# Tuning a nanobody against Type III secretion protein Y

Target, Type III secretion protein Y: MTEPLISPDKRDVLSVLAYLYIKFGYPHNAAELLVALDRLDSGSRWARHARCLALLRAGHCEEAVAEAGRILEHPLDDEGRFLMLQVRVKAYWKLGLRSEARACQRMVATLLTEVAVPGASRGRAV

Starting nanobody, numbered sequentially like the target: EVQLVESGGGVVQPGGSLRLSCAASGFTFSSYWMSWVRQAPGKGPEWVSSISPSGSITYYADSVKGRFTISRDNSKNTLYLQMNSLRPEDTALYYCARELIPGFAIYGKSSQGTLVTVSS

Structure prediction before any mutation:
Amino acid sequence: MTEPLISPDKRDVLSVLAYLYIKFGYPHNAAELLVALDRLDSGSRWARHARCLALLRAGHCEEAVAEAGRILEHPLDDEGRFLMLQVRVKAYWKLGLRSEARACQRMVATLLTEVAVPGASRGRAV
Amino acid sequence: EVQLVESGGGVVQPGGSLRLSCAASGFTFSSYWMSWVRQAPGKGPEWVSSISPSGSITYYADSVKGRFTISRDNSKNTLYLQMNSLRPEDTALYYCARELIPGFAIYGKSSQGTLVTVSS
């Protein structure tokens, strides 16, 4: 295989920068950075998922719904599905699409029953 | 299917050491931030430590700084937590977790955890 497009150390630093952009209220910068990260490190998919959160925070709710939907159309582990559905719930709610938001909420509730386990959760995402 | 299997817990005296391991499968381990979380009896979950995909960046809760060291071996898909100078308040069930977004540890995947008991 060819050499990676970005060193693992630089990838790690950029992921911290994207987190800081989201945390400190710069979601547009985070979204742009996460596009670049996804293209440079296609193996992780976390950058694409995190971009959906950044789009939501930036108020680009229609794009957040669409991108999360595209991710959900392909095989995805339960943790990834939970995150993408949560993004859709919040985005649909902001768009005033209550039926769609409630449908996603029911899917989230079903998924939590399957993935919720005794133990720790730090889930403060979205 | 994502699987995380913890091991290495046990009973130790205060001041003792333990090394926890977490075997990961079902995802590209080297692409994700990983963390350790613990839950003491009767308490809510407490974040302990996180490590970047390459292993070059680490974070620790104030309560464990200087005593615990998180590490990973991406060739073995394994996460580690070296715990030194253990105290009774470190007694908890310890879980490893994949961070889906850096800085947000989201645990959806079932794991048994590994029990650490520190008592005299």

All structures and effects on binding described here are computed predictions, not laboratory measurements.

## 1. Ser31Met and Leu100Tyr

In the binder's first loop, CDR1, Ser31 touches target Ser44 and makes a backbone hydrogen bond with Trp46. Leu100, in CDR3, rests against target Glu79 and Leu83.

The mutant ranks better and becomes the current lead. The pose shifts, with Met31 lying against target Gly43 and Ser44. Tyr100 keeps leucine's partners, adds target Gly80 and hydrogen-bonds to His49. A ring with a polar tip plausibly suits this partly polar patch, though neither change is tested alone.

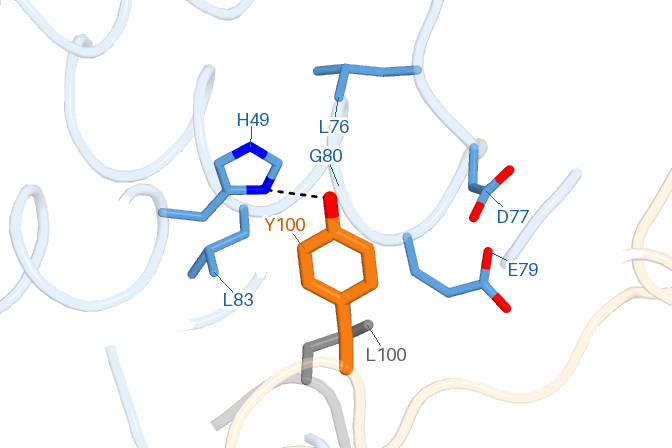
Leu100Tyr, with the old side chain gray, the new one orange, and target residues including His49, Glu79 and Leu83 blue. Dashes in these pictures mark polar contacts in a single prediction; the text counts only contacts that most of the models share.

## 2. Arg98Trp and Tyr100Gly

Arg98, at the base of CDR3, forms salt bridges with target Asp77 and Glu79, while Tyr100 bonds to target His49.

This pair ranks far worse, and no reliable complex emerges. Losing both charge pairing and ring packing probably leaves this acidic stretch poorly matched.

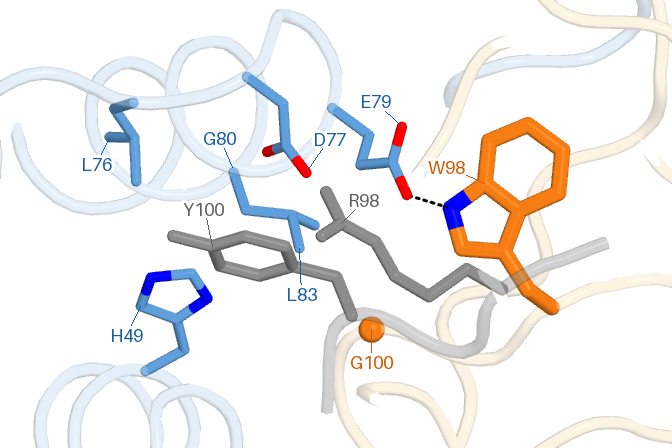
Arg98Trp and Tyr100Gly beside target His49, Asp77 and Glu79.

## 3. Ser54Gln and Tyr107Asn

Ser54 in CDR2 touches target Pro8 and hydrogen-bonds to Asp9 and Asp12. Tyr107 in CDR3 leans on target Val117.

The calculation strongly disfavors the mutant and cannot place it with confidence. Glutamine may be too long for serine's close bonds, and asparagine offers less packing surface than tyrosine.

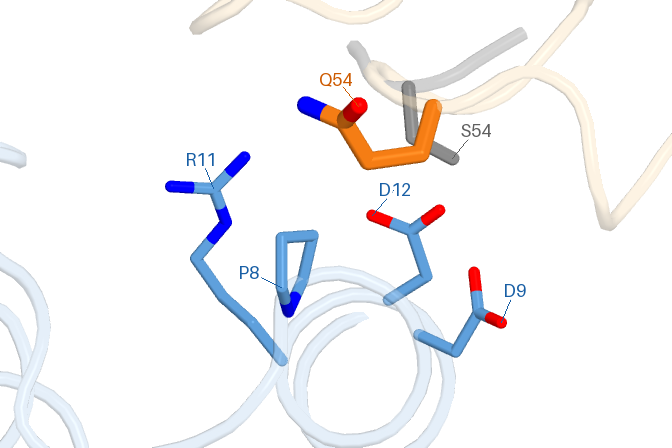
Ser54Gln near target Pro8, Asp9 and Asp12.

## 4. Trp33Arg and Ser56Thr

CDR1's Trp33 hydrogen-bonds to target Ser15 and covers Val16, whereas CDR2's Ser56 only grazes target Asp9 and Asp12.

The result ranks far worse than the current lead, and its binding position is uncertain. A flexible, charged arginine is probably a poor substitute for an indole ring against valine, although threonine may contribute.

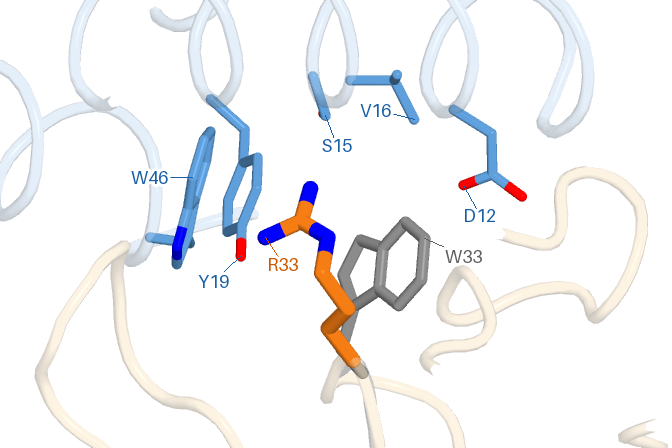
Trp33Arg with target Ser15, Val16 and Tyr19.

## 5. Ser52Thr

Ser52 in CDR2 sits against target Asp12 and hydrogen-bonds to it.

The modelled interface improves, and the change is carried forward. Thr52 keeps the same contacts, while elsewhere binder Met31 gains packing with target Arg11, and binder Trp33 with target Ser15. Threonine retains the hydroxyl and adds a methyl group, whose branching may steady the loop.

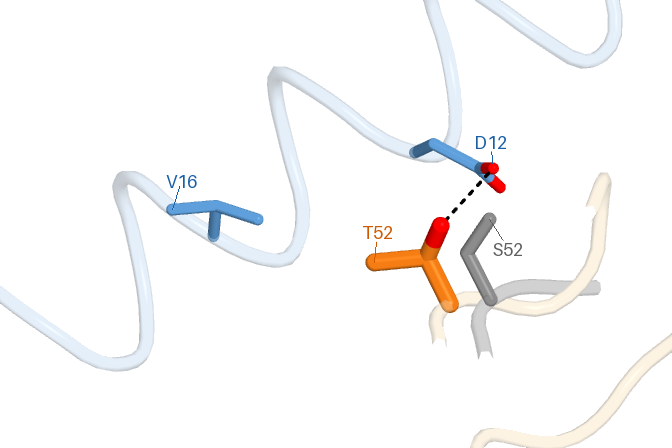
Ser52Thr beside target Asp12 and Val16.

## 6. Ser56Gly and Gly103Ser

In the current lead, Ser56 hydrogen-bonds to target Asp12. Gly103 in CDR3 makes backbone hydrogen bonds with Ser121 and Gly123 in the target's tail.

Together the changes rank far worse, leaving no trustworthy pose. One removes a hydroxyl from the aspartate site and the other may restrict a turn that needs glycine, so either could be responsible.

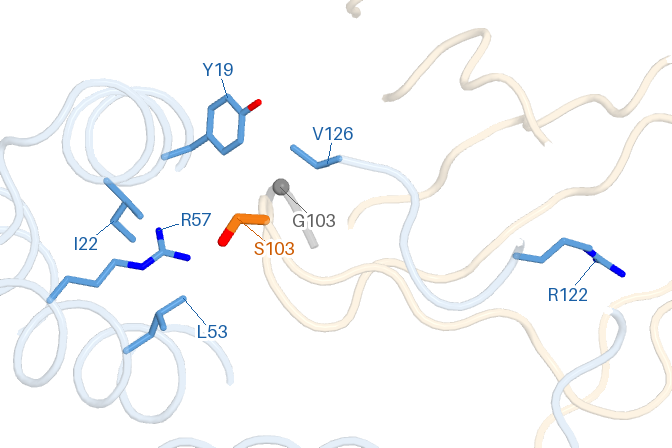
Gly103Ser with target Tyr19, Ile22 and Arg122.

## 7. Pro102Phe

Pro102 in CDR3 lies against target Trp46.

The change is disfavored by the calculation. Phe102 meets target Tyr19 instead, and binder Trp33 loses its hold on target Ser15. Proline's compact, rigid ring probably shapes the loop in a way that phenylalanine cannot.

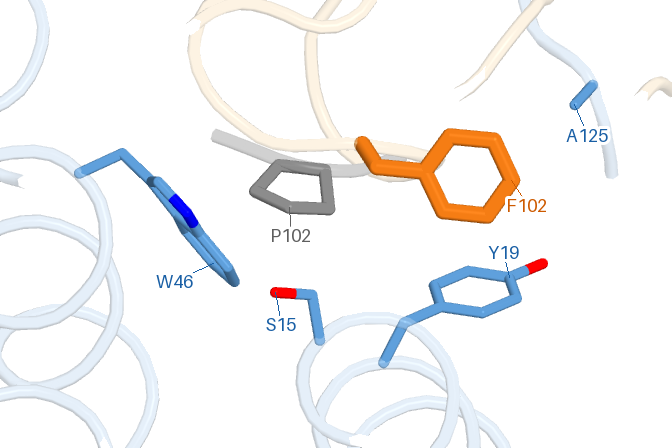
Pro102Phe among target Ser15, Tyr19 and Trp46.

## 8. Tyr59Trp and Gly103Tyr

Tyr59, at the edge of CDR2, touches target Val16, and Gly103 bonds to the target's tail.

The modelled interface deteriorates. Trp59 still reaches target Val16, but Tyr103 exchanges the tail bonds for contact with target Tyr19, Ile22 and Lys23. Binder Trp33 also loses its hydrogen bond. The added aromatic packing apparently fails to repay these losses.

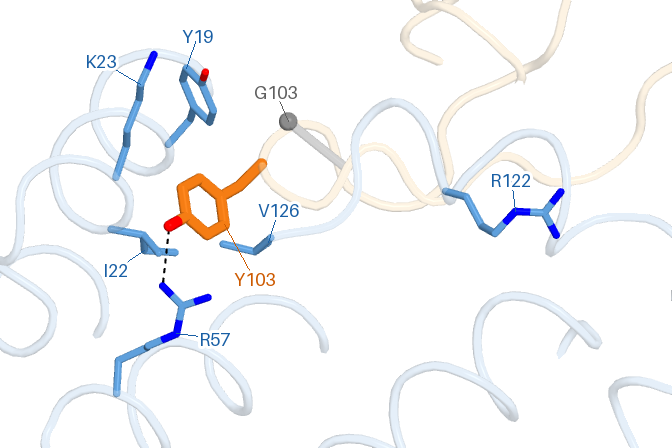
Gly103Tyr near target Tyr19, Ile22 and Lys23.

## 9. Ile101Tyr and Tyr107Phe

Within CDR3, Ile101 nestles against target Ala50 and Leu83, while Tyr107 now touches target Ala116 and pairs with its backbone.

This mutant ranks far worse. Tyr101 contacts target Ile22 and Leu53 instead, and Phe107 touches target Ala116 and Pro118 without the backbone bond. Tyrosine may be too bulky for isoleucine's hydrophobic niche, though the pairing leaves the cause open.

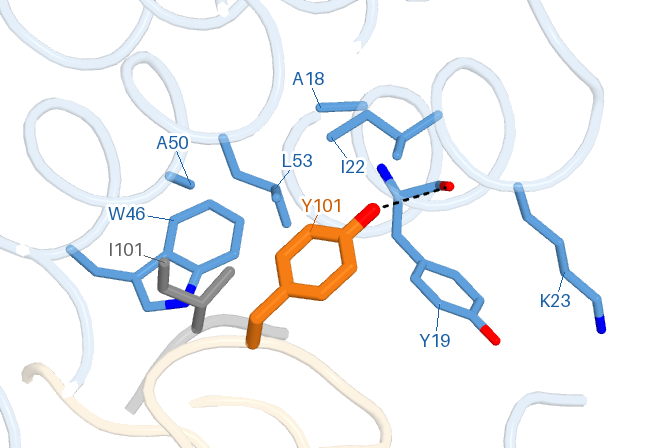
Ile101Tyr with target Ile22, Ala50 and Leu53.

## 10. Gly103Leu

Here Gly103, with its backbone bonds to target Ser121 and Gly123, changes alone.

Leucine is strongly disfavored. It settles against target Tyr19, the pose moves and the tail bonds vanish. Since mutants carrying serine or tyrosine also rank worse, the likely requirement is glycine's backbone freedom or its lack of a side chain.

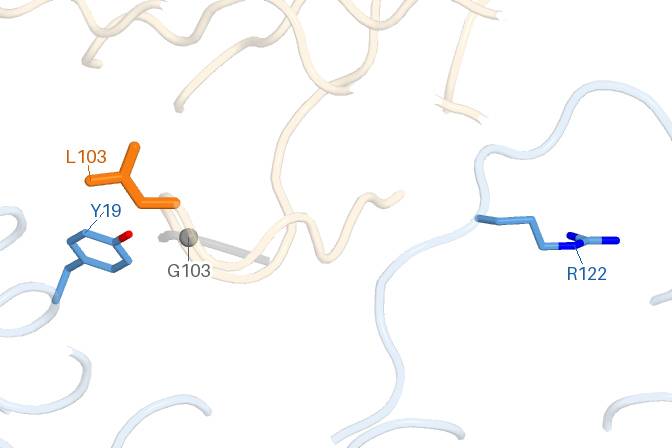
Gly103Leu beside target Tyr19 and Arg122.

## 11. Tyr100Phe and Ile101Leu

Tyr100 hydrogen-bonds to target His49 and contacts Glu79, Gly80 and Leu83. Its neighbor Ile101 touches target Ala50 and Leu83.

The modelled interface deteriorates sharply. Phe100 makes a backbone bond with target Trp46 but loses the His49 hydrogen bond and the contacts with Glu79 and Gly80. Leu101 keeps target Ala50 while trading Leu83 for Trp46 and Leu53. Even a missing hydroxyl or a relocated branch may upset a close fit.

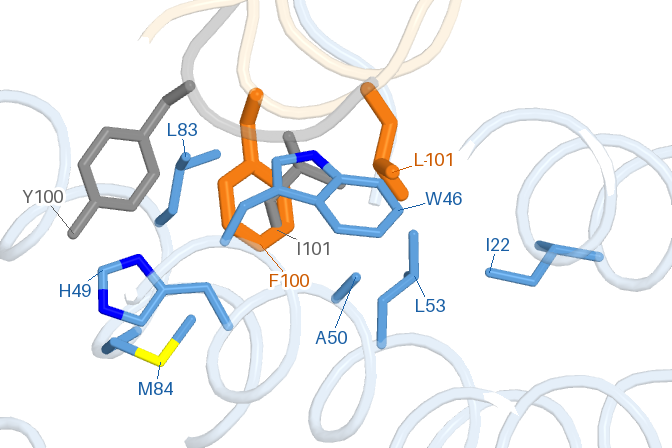
Tyr100Phe and Ile101Leu among target Trp46, His49, Ala50 and Leu83.

## 12. Ile106Arg and Lys109Met

Late in CDR3, Ile106 rests on target Glu79, and Lys109 on target Thr113 and Val115.

Against the current lead, the pair ranks far worse. In a shifted pose, Arg106 pairs backbones with target Gly123, while Met109 takes up contact with target Glu79. The arginine forms no salt bridge, so placing a positive charge near an acid does not ensure that they pair.

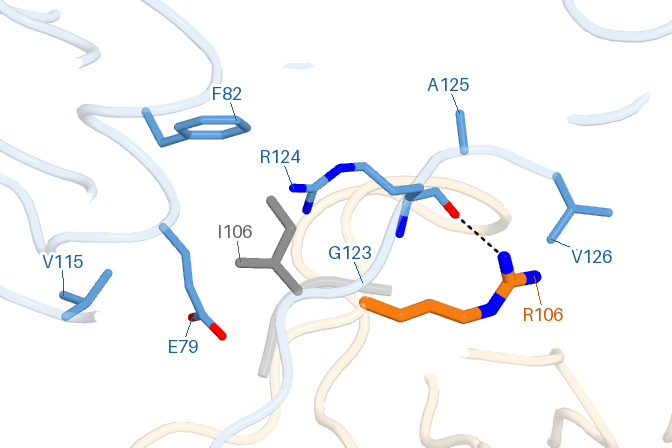
Ile106Arg with target Glu79, Phe82 and Gly123.

## 13. Thr52Tyr and Ser56Asn

Thr52 and Ser56 both hydrogen-bond to target Asp12.

The calculation disfavors this mutant by a wide margin. Tyr52 still bonds to target Asp12 and reaches Val16, but Asn56 has no lasting partner. The binder shifts, parting its Trp33 from target Ser15. Larger side chains probably crowd a loop that fits closely around the aspartate.

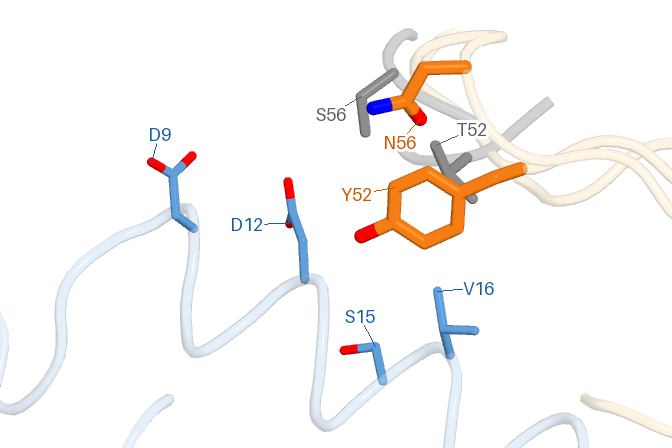
Thr52Tyr and Ser56Asn near target Asp12, Ser15 and Val16.

## 14. Met31Ser and Pro53Gly

Met31, which returns to the starting serine, touches target Arg11 and Gly43. Pro53 in CDR2 presses against target Asp12.

The mutant ranks far better, and both changes enter the current lead. Ser31 regains its backbone bond with target Trp46, as does binder Ser30 with target Arg11. Gly53 makes a backbone bond to target Asp12. Unlike proline, glycine has an amide hydrogen to offer a carboxylate, which may explain part of the gain, but the two effects cannot be separated.

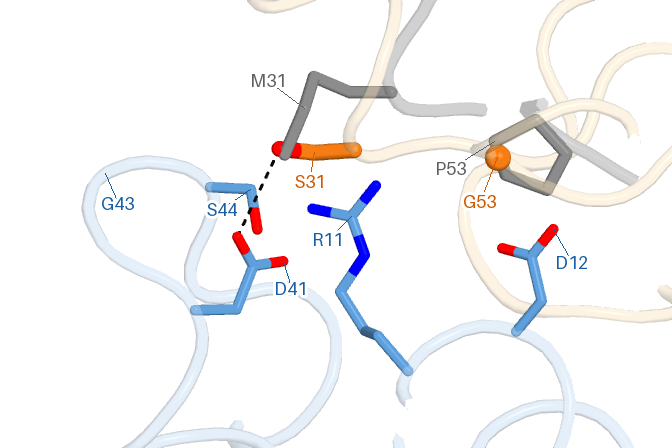
Met31Ser and Pro53Gly with target Arg11, Asp12, Gly43 and Ser44.

## 15. Ser56Glu and Tyr100Phe

Ser56 now bonds to target Asp12 through both backbone and side chain, and Tyr100 still bonds to target His49.

This combination ranks far worse. Glu56 merely brushes target Asp12, while Phe100 keeps the ring packing and adds target Asp77, but lacks the hydrogen bond. Repulsion between acids and the missing tyrosine hydroxyl are both plausible causes.

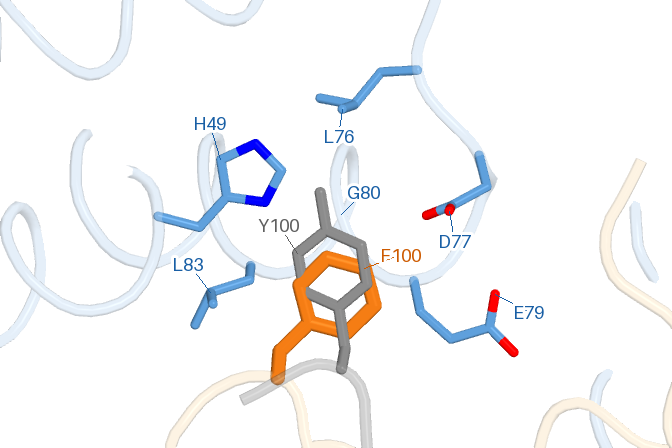
Tyr100Phe beside target His49, Asp77, Glu79 and Leu83.

## 16. Thr52Val and Ser56Gly

Thr52 and Ser56 each offer a hydroxyl to target Asp12.

The modelled interface deteriorates. Val52 touches the aspartate without bonding, and Gly56 makes no stable contact. Binder Gly53 and Gly55 also lose their backbone bonds to target Asp12, suggesting that the hydroxyls help organize the whole loop.

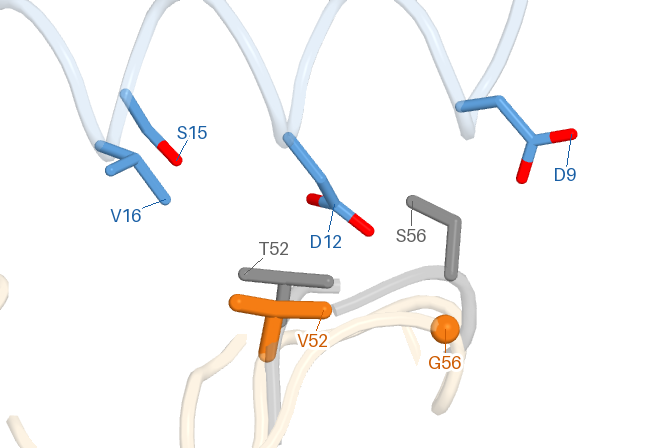
Thr52Val and Ser56Gly near target Asp9 and Asp12.

## 17. Gly108Glu

Gly108 in CDR3 has no consistent contact with the target.

The change is heavily disfavored by the calculation. Glu108 lies against target Glu79 and close to Asp77, the pose shifts, and binder Ser31 and Trp33 lose their hydrogen bonds. Like-charge repulsion is the probable cause, perhaps alongside lost glycine flexibility.

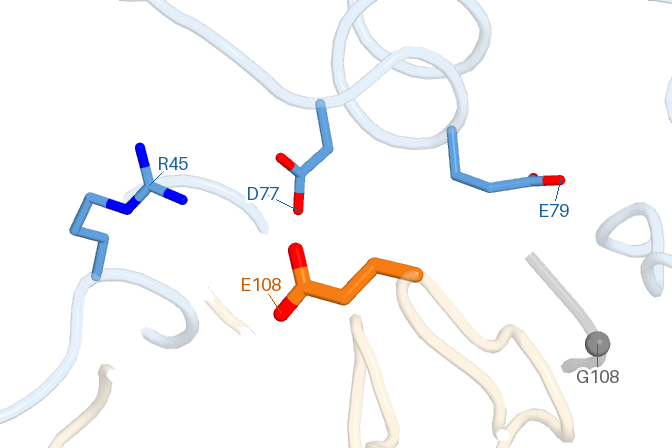
Gly108Glu near target Arg45, Asp77 and Glu79, with the old binder laid onto the new pose.

## The resulting design

Mutant 14 is the best overall. It differs from the start by Ser52Thr, Pro53Gly and Leu100Tyr, ranks far better, and has a confidently predicted interface.

Its sequence: EVQLVESGGGVVQPGGSLRLSCAASGFTFSSYWMSWVRQAPGKGPEWVSSITGSGSITYYADSVKGRFTISRDNSKNTLYLQMNSLRPEDTALYYCAREYIPGFAIYGKSSQGTLVTVSS

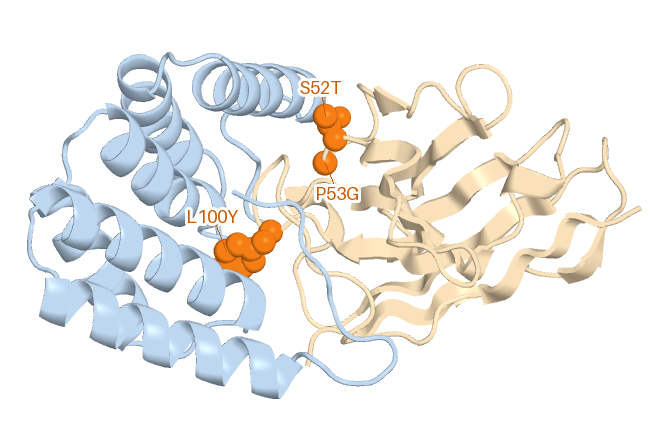
The final complex, with the target pale blue, the binder pale orange and side chains that differ from the start as orange spheres.

## What this target wants from a binder

Around target Asp9 and Asp12, the predictions favor a compact CDR2 rich in hydrogen-bond donors: hydroxyls at Thr52, Ser54 and Ser56, and backbone amides at Gly53 and Gly55. Nearby, binder Trp33 supplies a broad ring against target Ser15, Val16 and Tyr19.

In CDR3, they favor positive Arg98 opposite target Asp77 and Glu79, and Tyr100 with its hydroxyl toward target His49. Nonpolar Ile101 and Pro102 cover the patch around target Trp46, and binder position 103 does best as glycine.

The calculation disfavors an aromatic ring at binder position 102, leucine at 103 and an acid at 108. With less certainty, because the changes come in pairs, it also argues against enlarging the small CDR2 residues, removing their hydroxyls, or replacing Trp33, Arg98, Tyr100 or Ile101.